Fitting a nanobody to a helical face of ribosomal protein bS20

A helical surface that mixes nonpolar and charged side chains poses a double problem: a binder must cover the nonpolar parts without stripping water from charges that it cannot pair. The target here, small ribosomal subunit protein bS20 from Candidatus Gottesmanbacteria, presented such a surface to a nanobody of 126 residues. All structures and binding effects described here came from computation, and none from experiment.

Target sequence: MPITKQAIKKMRSDRRRTDRNANTRESVRSAVKLVRKSPNAKNLAKAFMMLDKATNRHVIHKNTSARLKTRLSKLAKFV

Starting nanobody: QVQLVESGGGLVQAGGSLRLSCAASGRTSSIKVMGWFRQAPGKEREIVGAIILKYGIIYYADSVRGRVTISRDYAQNTVYLQMNSLKPEDTAVYYCAAALRFEPGRFTEPSDYDYWGQGTQVTVSS

This is the structural model for those sequences.
Amino acid sequence: MPITKQAIKKMRSDRRRTDRNANTRESVRSAVKLVRKSPNAKNLAKAFMMLDKATNRHVIHKNTSARLKTRLSKLAKFV
Amino acid sequence: QVQLVESGGGLVQAGGSLRLSCAASGRTSSIKVMGWFRQAPGKEREIVGAIILKYGIIYYADSVRGRVTISRDYAQNTVYLQMNSLKPEDTAVYYCAAALRFEPGRFTEPSDYDYWGQGTQVTVSS
Repeated sequence: MPITKQAIKKMRSDRRRTDRNANTRESVRSAVKLVRKSPNAKNLAKAFMMLDKATNRHVIHKNTSARLKTRLSKLAKFV
Repeated sequence: QVQLVESGGGLVQAGGSLRLSCAASGRTSSIKVMGWFRQAPGKEREIVGAIILKYGIIYYADSVRGRVTISRDYAQNTVYLQMNSLKPEDTAVYYCAAALRFEPGRFTEPSDYDYWGQGTQVTVSS
């Protein structure tokens, strides 16, 4: 069965969404890593923004984001 | 728009404590960051600390870290600056400021803030 134009369009859309989601995950990982390396308010605020962005894009679950925010806040509080 | 009124300043002995208040009124739901600044005679206005309201994240300048606490009363649209172990070099006019936008790394300079209070004098004697 030949590949339809609709199937090609879907494959390209899926590829773009996968790339966006991977970029979002990397941005979260990078921001979280920076808080752990240098726990301060500036880095914490950036991480919270990235976690909210990832939650809105459905890349992570809201409960995962909330748990991580709590852990990161405790880390920044002690330094 | 937004009005900010500081209170709680005064004369205090070195080692003492003061609590400053900043009451916000007007379109307070538009405020994203509340900051505390101070200006000593002959010096530029410098940040003391800030609270990012959406997240409850608080920043303290290194010069005051461990001696000040920022807190918030949601019901009164009021932010507080508790200052302990005061030193003569803490003598300054203290200002409350509000920003209508938040960007990480853009809340420590006076130019990051849109509205300012009139200031309250804190004098710490030796």

Residues are numbered sequentially along each chain, without an antibody numbering scheme. In the starting model, the binder's CDR2 and CDR3 loops met the target between Ala41 and Asp52. Each mutant was made from the best design so far and compared with it.

The substitution I57R replaced a CDR2 isoleucine that lay against target Ala41, Leu44, Ala45 and Phe48. It greatly weakened predicted binding. The mutant could not be placed reliably on the target, so its contacts were unknown, but a long, charged side chain was probably a poor match for this nonpolar patch. Ile57 was retained.

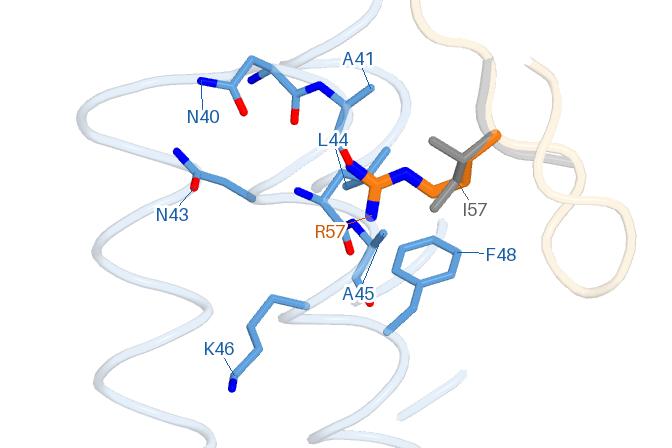
I57R laid onto the earlier design's pose, with the old side chain gray, the new one orange and target residues, including Ala41, Leu44, Ala45 and Phe48, blue. The close-ups each come from a single predicted structure, whose polar contacts are dashed; a bond that most other predictions lack is treated as absent in the text.

In CDR3, Phe102 rested on target Ala45. When F102E was introduced, modelled binding was weakened. The glutamate lay against target Met49 instead, and binder Tyr55 gained packing against target Asp52. The likely cost was that of bringing a carboxylate up to nonpolar surface with no positive partner. The starting design was kept.

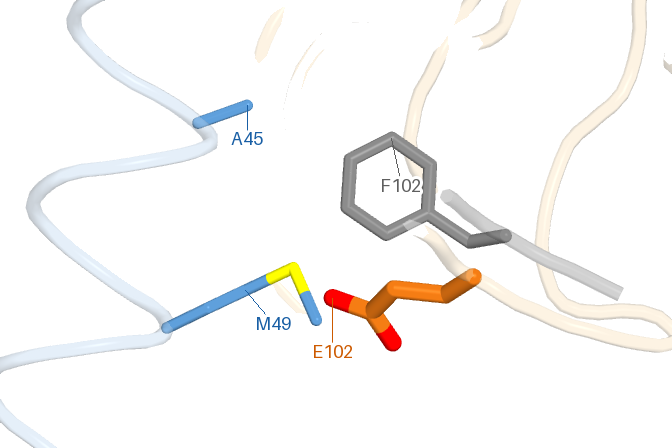
F102E beside target Ala45 and Met49.

T108D altered a CDR3 threonine that had no consistent contact with the target. In a word, the prediction was better. Asp108 formed a salt bridge with target Lys42, and binder Tyr55 picked up packing against target Asp52. Since that packing had also appeared in the weaker F102E mutant, the salt bridge was the more likely source of the gain. This mutant became the best design so far.

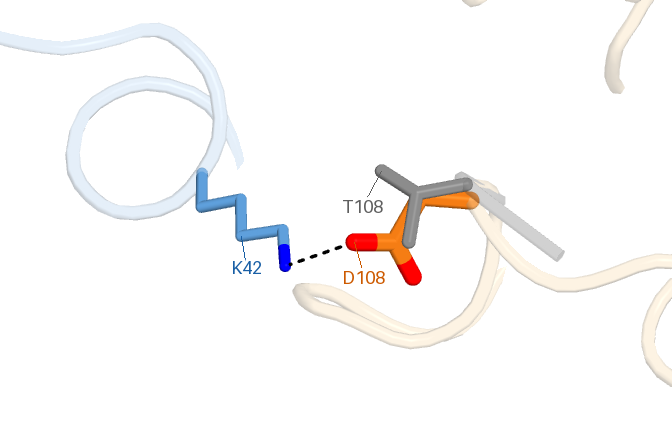
T108D beside target Lys42.

Next, I57F was examined, putting an aromatic ring in place of the isoleucine that touched target Ala41, Leu44, Ala45 and Phe48. Computed binding was sharply diminished, and no dependable bound arrangement emerged. Nonpolar character alone was apparently insufficient, perhaps because the rigid ring needed more room than the patch allowed. The substitution was dropped.

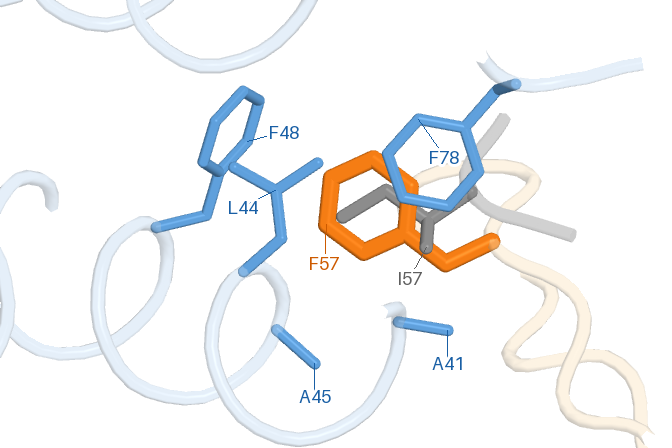
I57F with target Ala41, Leu44, Ala45, Phe48 and Phe78.

Y55W enlarged a CDR2 residue that lay against target Phe48 and Asp52 and was hydrogen-bonded to the latter. In silico, it looked like an upgrade. Tryptophan preserved those contacts, including a hydrogen bond to Asp52, and also reached target Ala45 and Met49. An indole offers a broader nonpolar face than a phenol while still carrying a hydrogen-bond donor, which plausibly suited a spot where nonpolar surface bordered an acid. Y55W was carried forward with T108D.

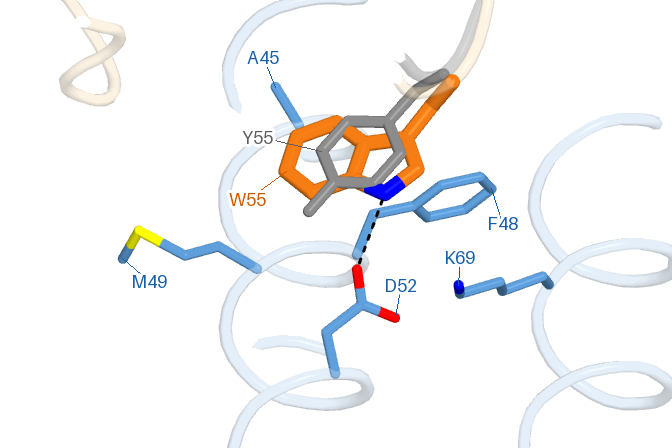
Y55W with target Ala45, Phe48, Met49, Asp52 and Lys69.

W55V then exchanged that tryptophan, which spanned target Ala45, Phe48, Met49 and Asp52, for a small branched residue. The predicted verdict on binding was strongly unfavorable. The model gave no trustworthy placement of the binder. Valine has neither the reach of an aromatic ring nor a side-chain donor, so it presumably gave up what tyrosine and tryptophan had both supplied. Trp55 stayed.

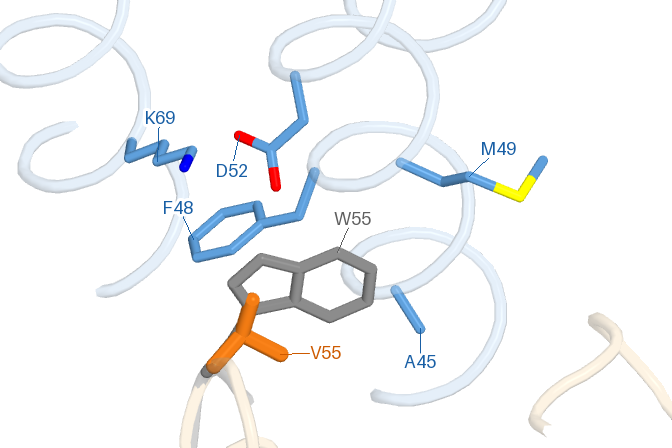
W55V laid onto the earlier design's pose, with target Ala45, Phe48, Met49, Asp52 and Lys69.

F107D placed an acid in CDR3 where phenylalanine had leaned on target Lys42. It severely weakened modelled binding. Asp107 made no lasting contact with the target, despite the attraction that lysine might have offered. A lysine also has a hydrocarbon stem, and the ring had probably been useful in covering it. Repulsion from the binder's neighboring Asp108 may have added to the loss. Phe107 was kept.

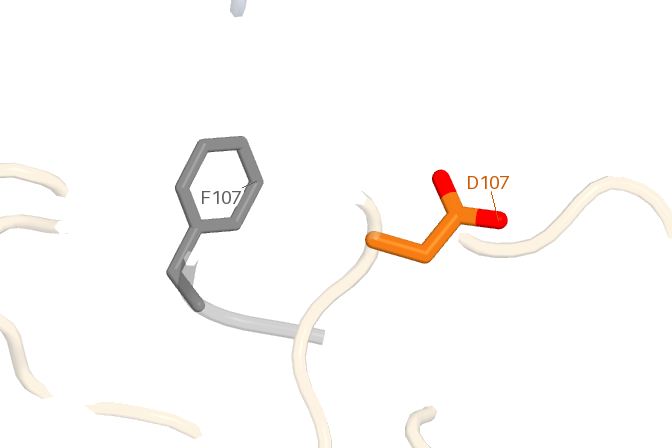
F107D with the old binder laid onto the new pose and no target residue near enough to be drawn.

I57L swapped the isoleucine on target Ala41, Leu44, Ala45 and Phe48 for its isomer. When it was introduced, predicted binding fell steeply. Leucine still met Leu44, Ala45 and Phe48 but no longer Ala41. Merely moving a branch had thus been costly, which, together with the arginine and phenylalanine results, suggested that this patch selected for the particular shape of isoleucine. The mutant was set aside.

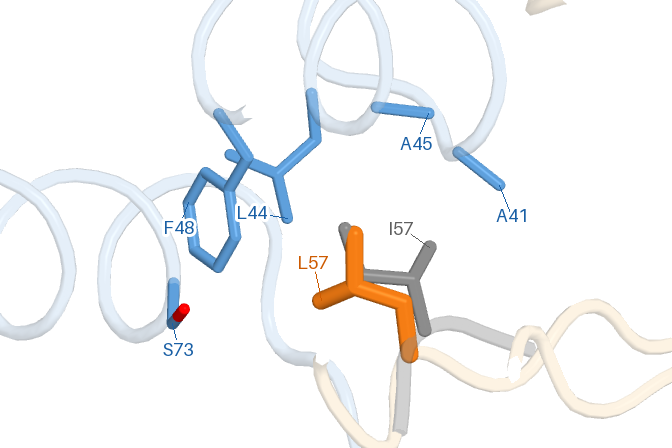
I57L with target Ala41, Leu44, Ala45, Phe48 and Ser73.

M34V shortened a CDR1 residue that made no regular contact with the target. The computed effect was best summed up as neutral. Valine made no such contact either, and the binder seemed to absorb the smaller side chain without consequence for the interface. The substitution was not adopted.

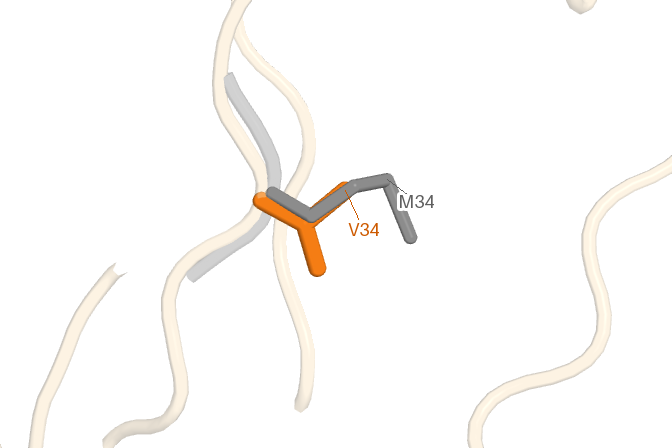
M34V, with no target residue close enough to be shown.

F107S was examined next, replacing the CDR3 ring on target Lys42 with a small, uncharged polar group. Expected binding was diminished. Like aspartate, serine failed to hold a contact with the target. A penalty without any added charge supported the inference that the ring's packing mattered in itself, and Phe107 again remained.

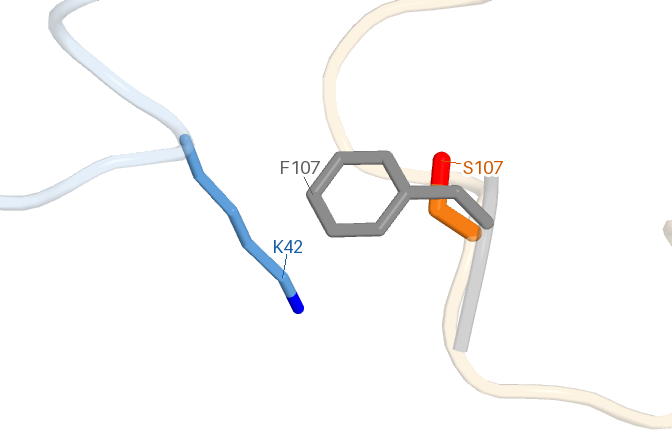
F107S near target Lys42.

Y59P changed a CDR2 tyrosine that rested against target Ala41. By computation, it looked like a major downgrade. Proline still touched Ala41, but the salt bridge between binder Asp108 and target Lys42 disappeared. Proline restricts the backbone and removes an amide hydrogen, so it may have distorted the strand and shifted how CDR3 met the target. Tyr59 was retained.

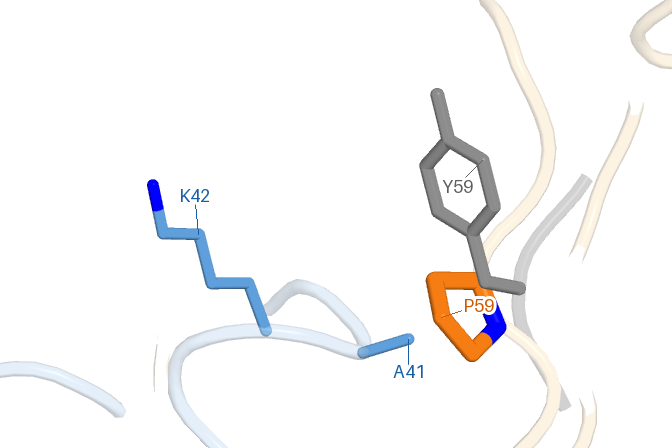
Y59P with target Ala41 and Lys42.

F102M put a flexible nonpolar chain in place of the CDR3 ring on target Ala45. Here the modelled verdict on binding was neutral. Met102 had no persistent target contact, but binder Pro104 now reached target Ala45 and binder Phe107 reached target Ala41. These adjustments may have made up for the lost contact. Comparison with F102E suggested that this position could spare its ring more readily than accept a negative charge. With nothing gained, Phe102 stayed.

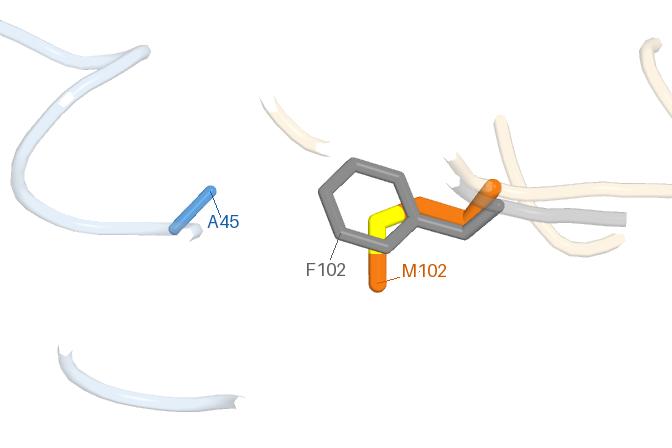
F102M near target Ala45.

Y59L substituted an aliphatic side chain for the CDR2 tyrosine on target Ala41. It greatly reduced predicted binding. Leucine touched both Ala41 and Lys42 of the target, so the contacts did not explain the result. Because proline and leucine both fared badly, some property of tyrosine itself, perhaps its flat ring, seemed to matter beyond any backbone effect. The mutant was discarded.

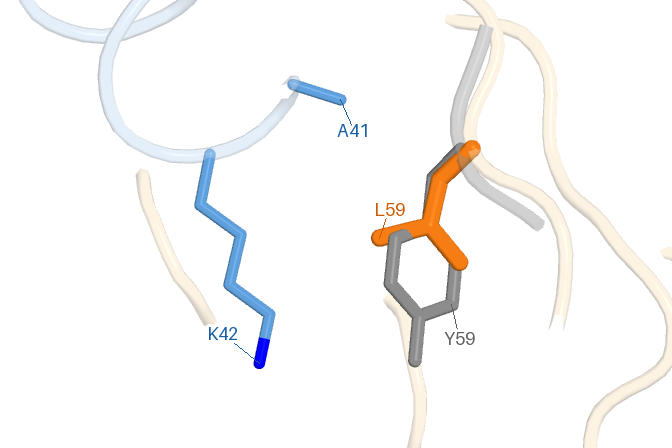
Y59L with target Ala41 and Lys42.

In CDR3, Pro104 sat against target Lys46 and Met49. When P104M was introduced, computed binding was much weakened. Methionine kept those contacts and added target Ala45, while binder Trp55 lost its packing against target Asp52. The longer chain may have crowded the tryptophan, which shared Ala45 and Met49 with it, or the loop may have needed the rigidity of proline. Pro104 was kept.

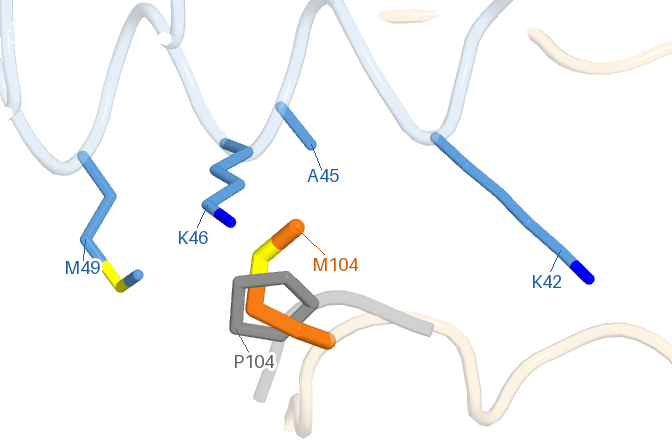
P104M with target Lys42, Ala45, Lys46 and Met49.

I58L altered a CDR2 isoleucine that only grazed target Ala41. Predicted binding was, in short, about the same. Leucine brushed Ala41 just as lightly. The exchange that had been so costly at position 57 was tolerated one residue along, probably because this side chain had little target surface to fit. It was not carried forward.

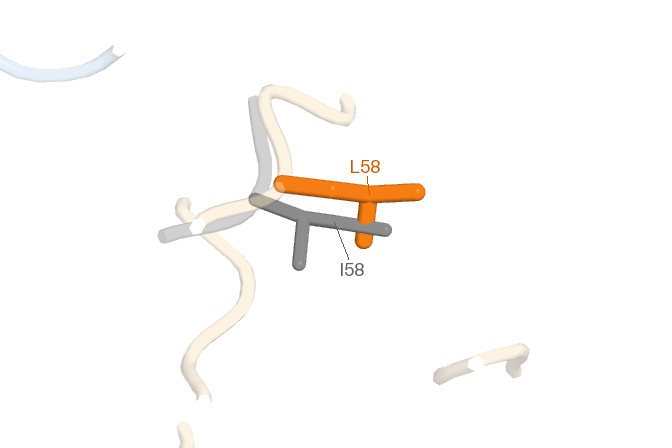
I58L, with no target residue within drawing distance.

I52A was then examined, trimming a CDR2 isoleucine that made only glancing contact with target Ala45. Modelled binding was heavily diminished. Alanine had no stable contact with the target, and binder Trp55 lost its packing against target Ala45 and Asp52. Ile52 therefore appeared to act as a support that held the tryptophan in position, and it was retained.

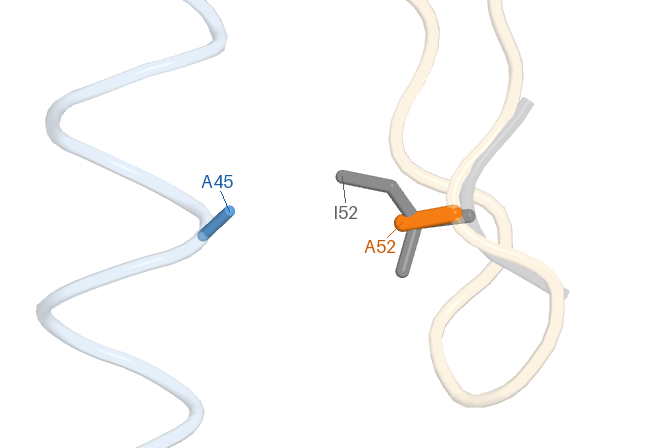
I52A near target Ala45.

The best design overall was Y55W/T108D. It was predicted to bind far better than the starting nanobody, although its interface was modelled with only moderate confidence.

Final nanobody: QVQLVESGGGLVQAGGSLRLSCAASGRTSSIKVMGWFRQAPGKEREIVGAIILKWGIIYYADSVRGRVTISRDYAQNTVYLQMNSLKPEDTAVYYCAAALRFEPGRFDEPSDYDYWGQGTQVTVSS

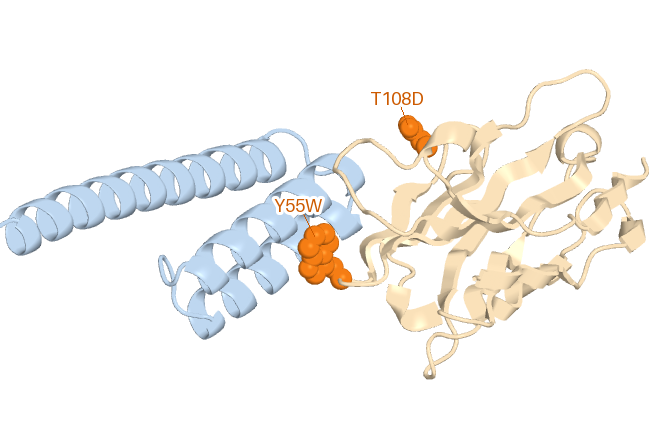
The whole final complex, with the target pale blue, the binder pale orange and the side chains changed by Y55W/T108D as orange spheres.

Taken together, the predictions favored a binder that covered the nonpolar middle of this helical face and paired the charges at either end. In CDR2, this meant isoleucine at 57 against target Ala41, Leu44, Ala45 and Phe48, tyrosine at 59 against Ala41, and a large aromatic donor at 55, where tryptophan did best by combining broad packing with a hydrogen bond to Asp52. Binder Lys54 also formed a salt bridge with target Asp52, though it was never varied. In CDR3, the predictions favored proline at 104 against target Lys46 and Met49, with phenylalanine at 107 and aspartate at 108 engaging target Lys42 by packing and by charge.

The changes to avoid in the binder were a charged, larger or differently branched residue at 57, a small one at 55 or at the apparently supporting position 52, proline or leucine at 59, methionine at 104, an acid at 102, and a small polar or acidic residue at 107. Nonpolar exchanges at 34, 58 and 102 were tolerated but brought no gain. An added negative charge improved predicted binding only where it found a partner without displacing a side chain that already lay against the target.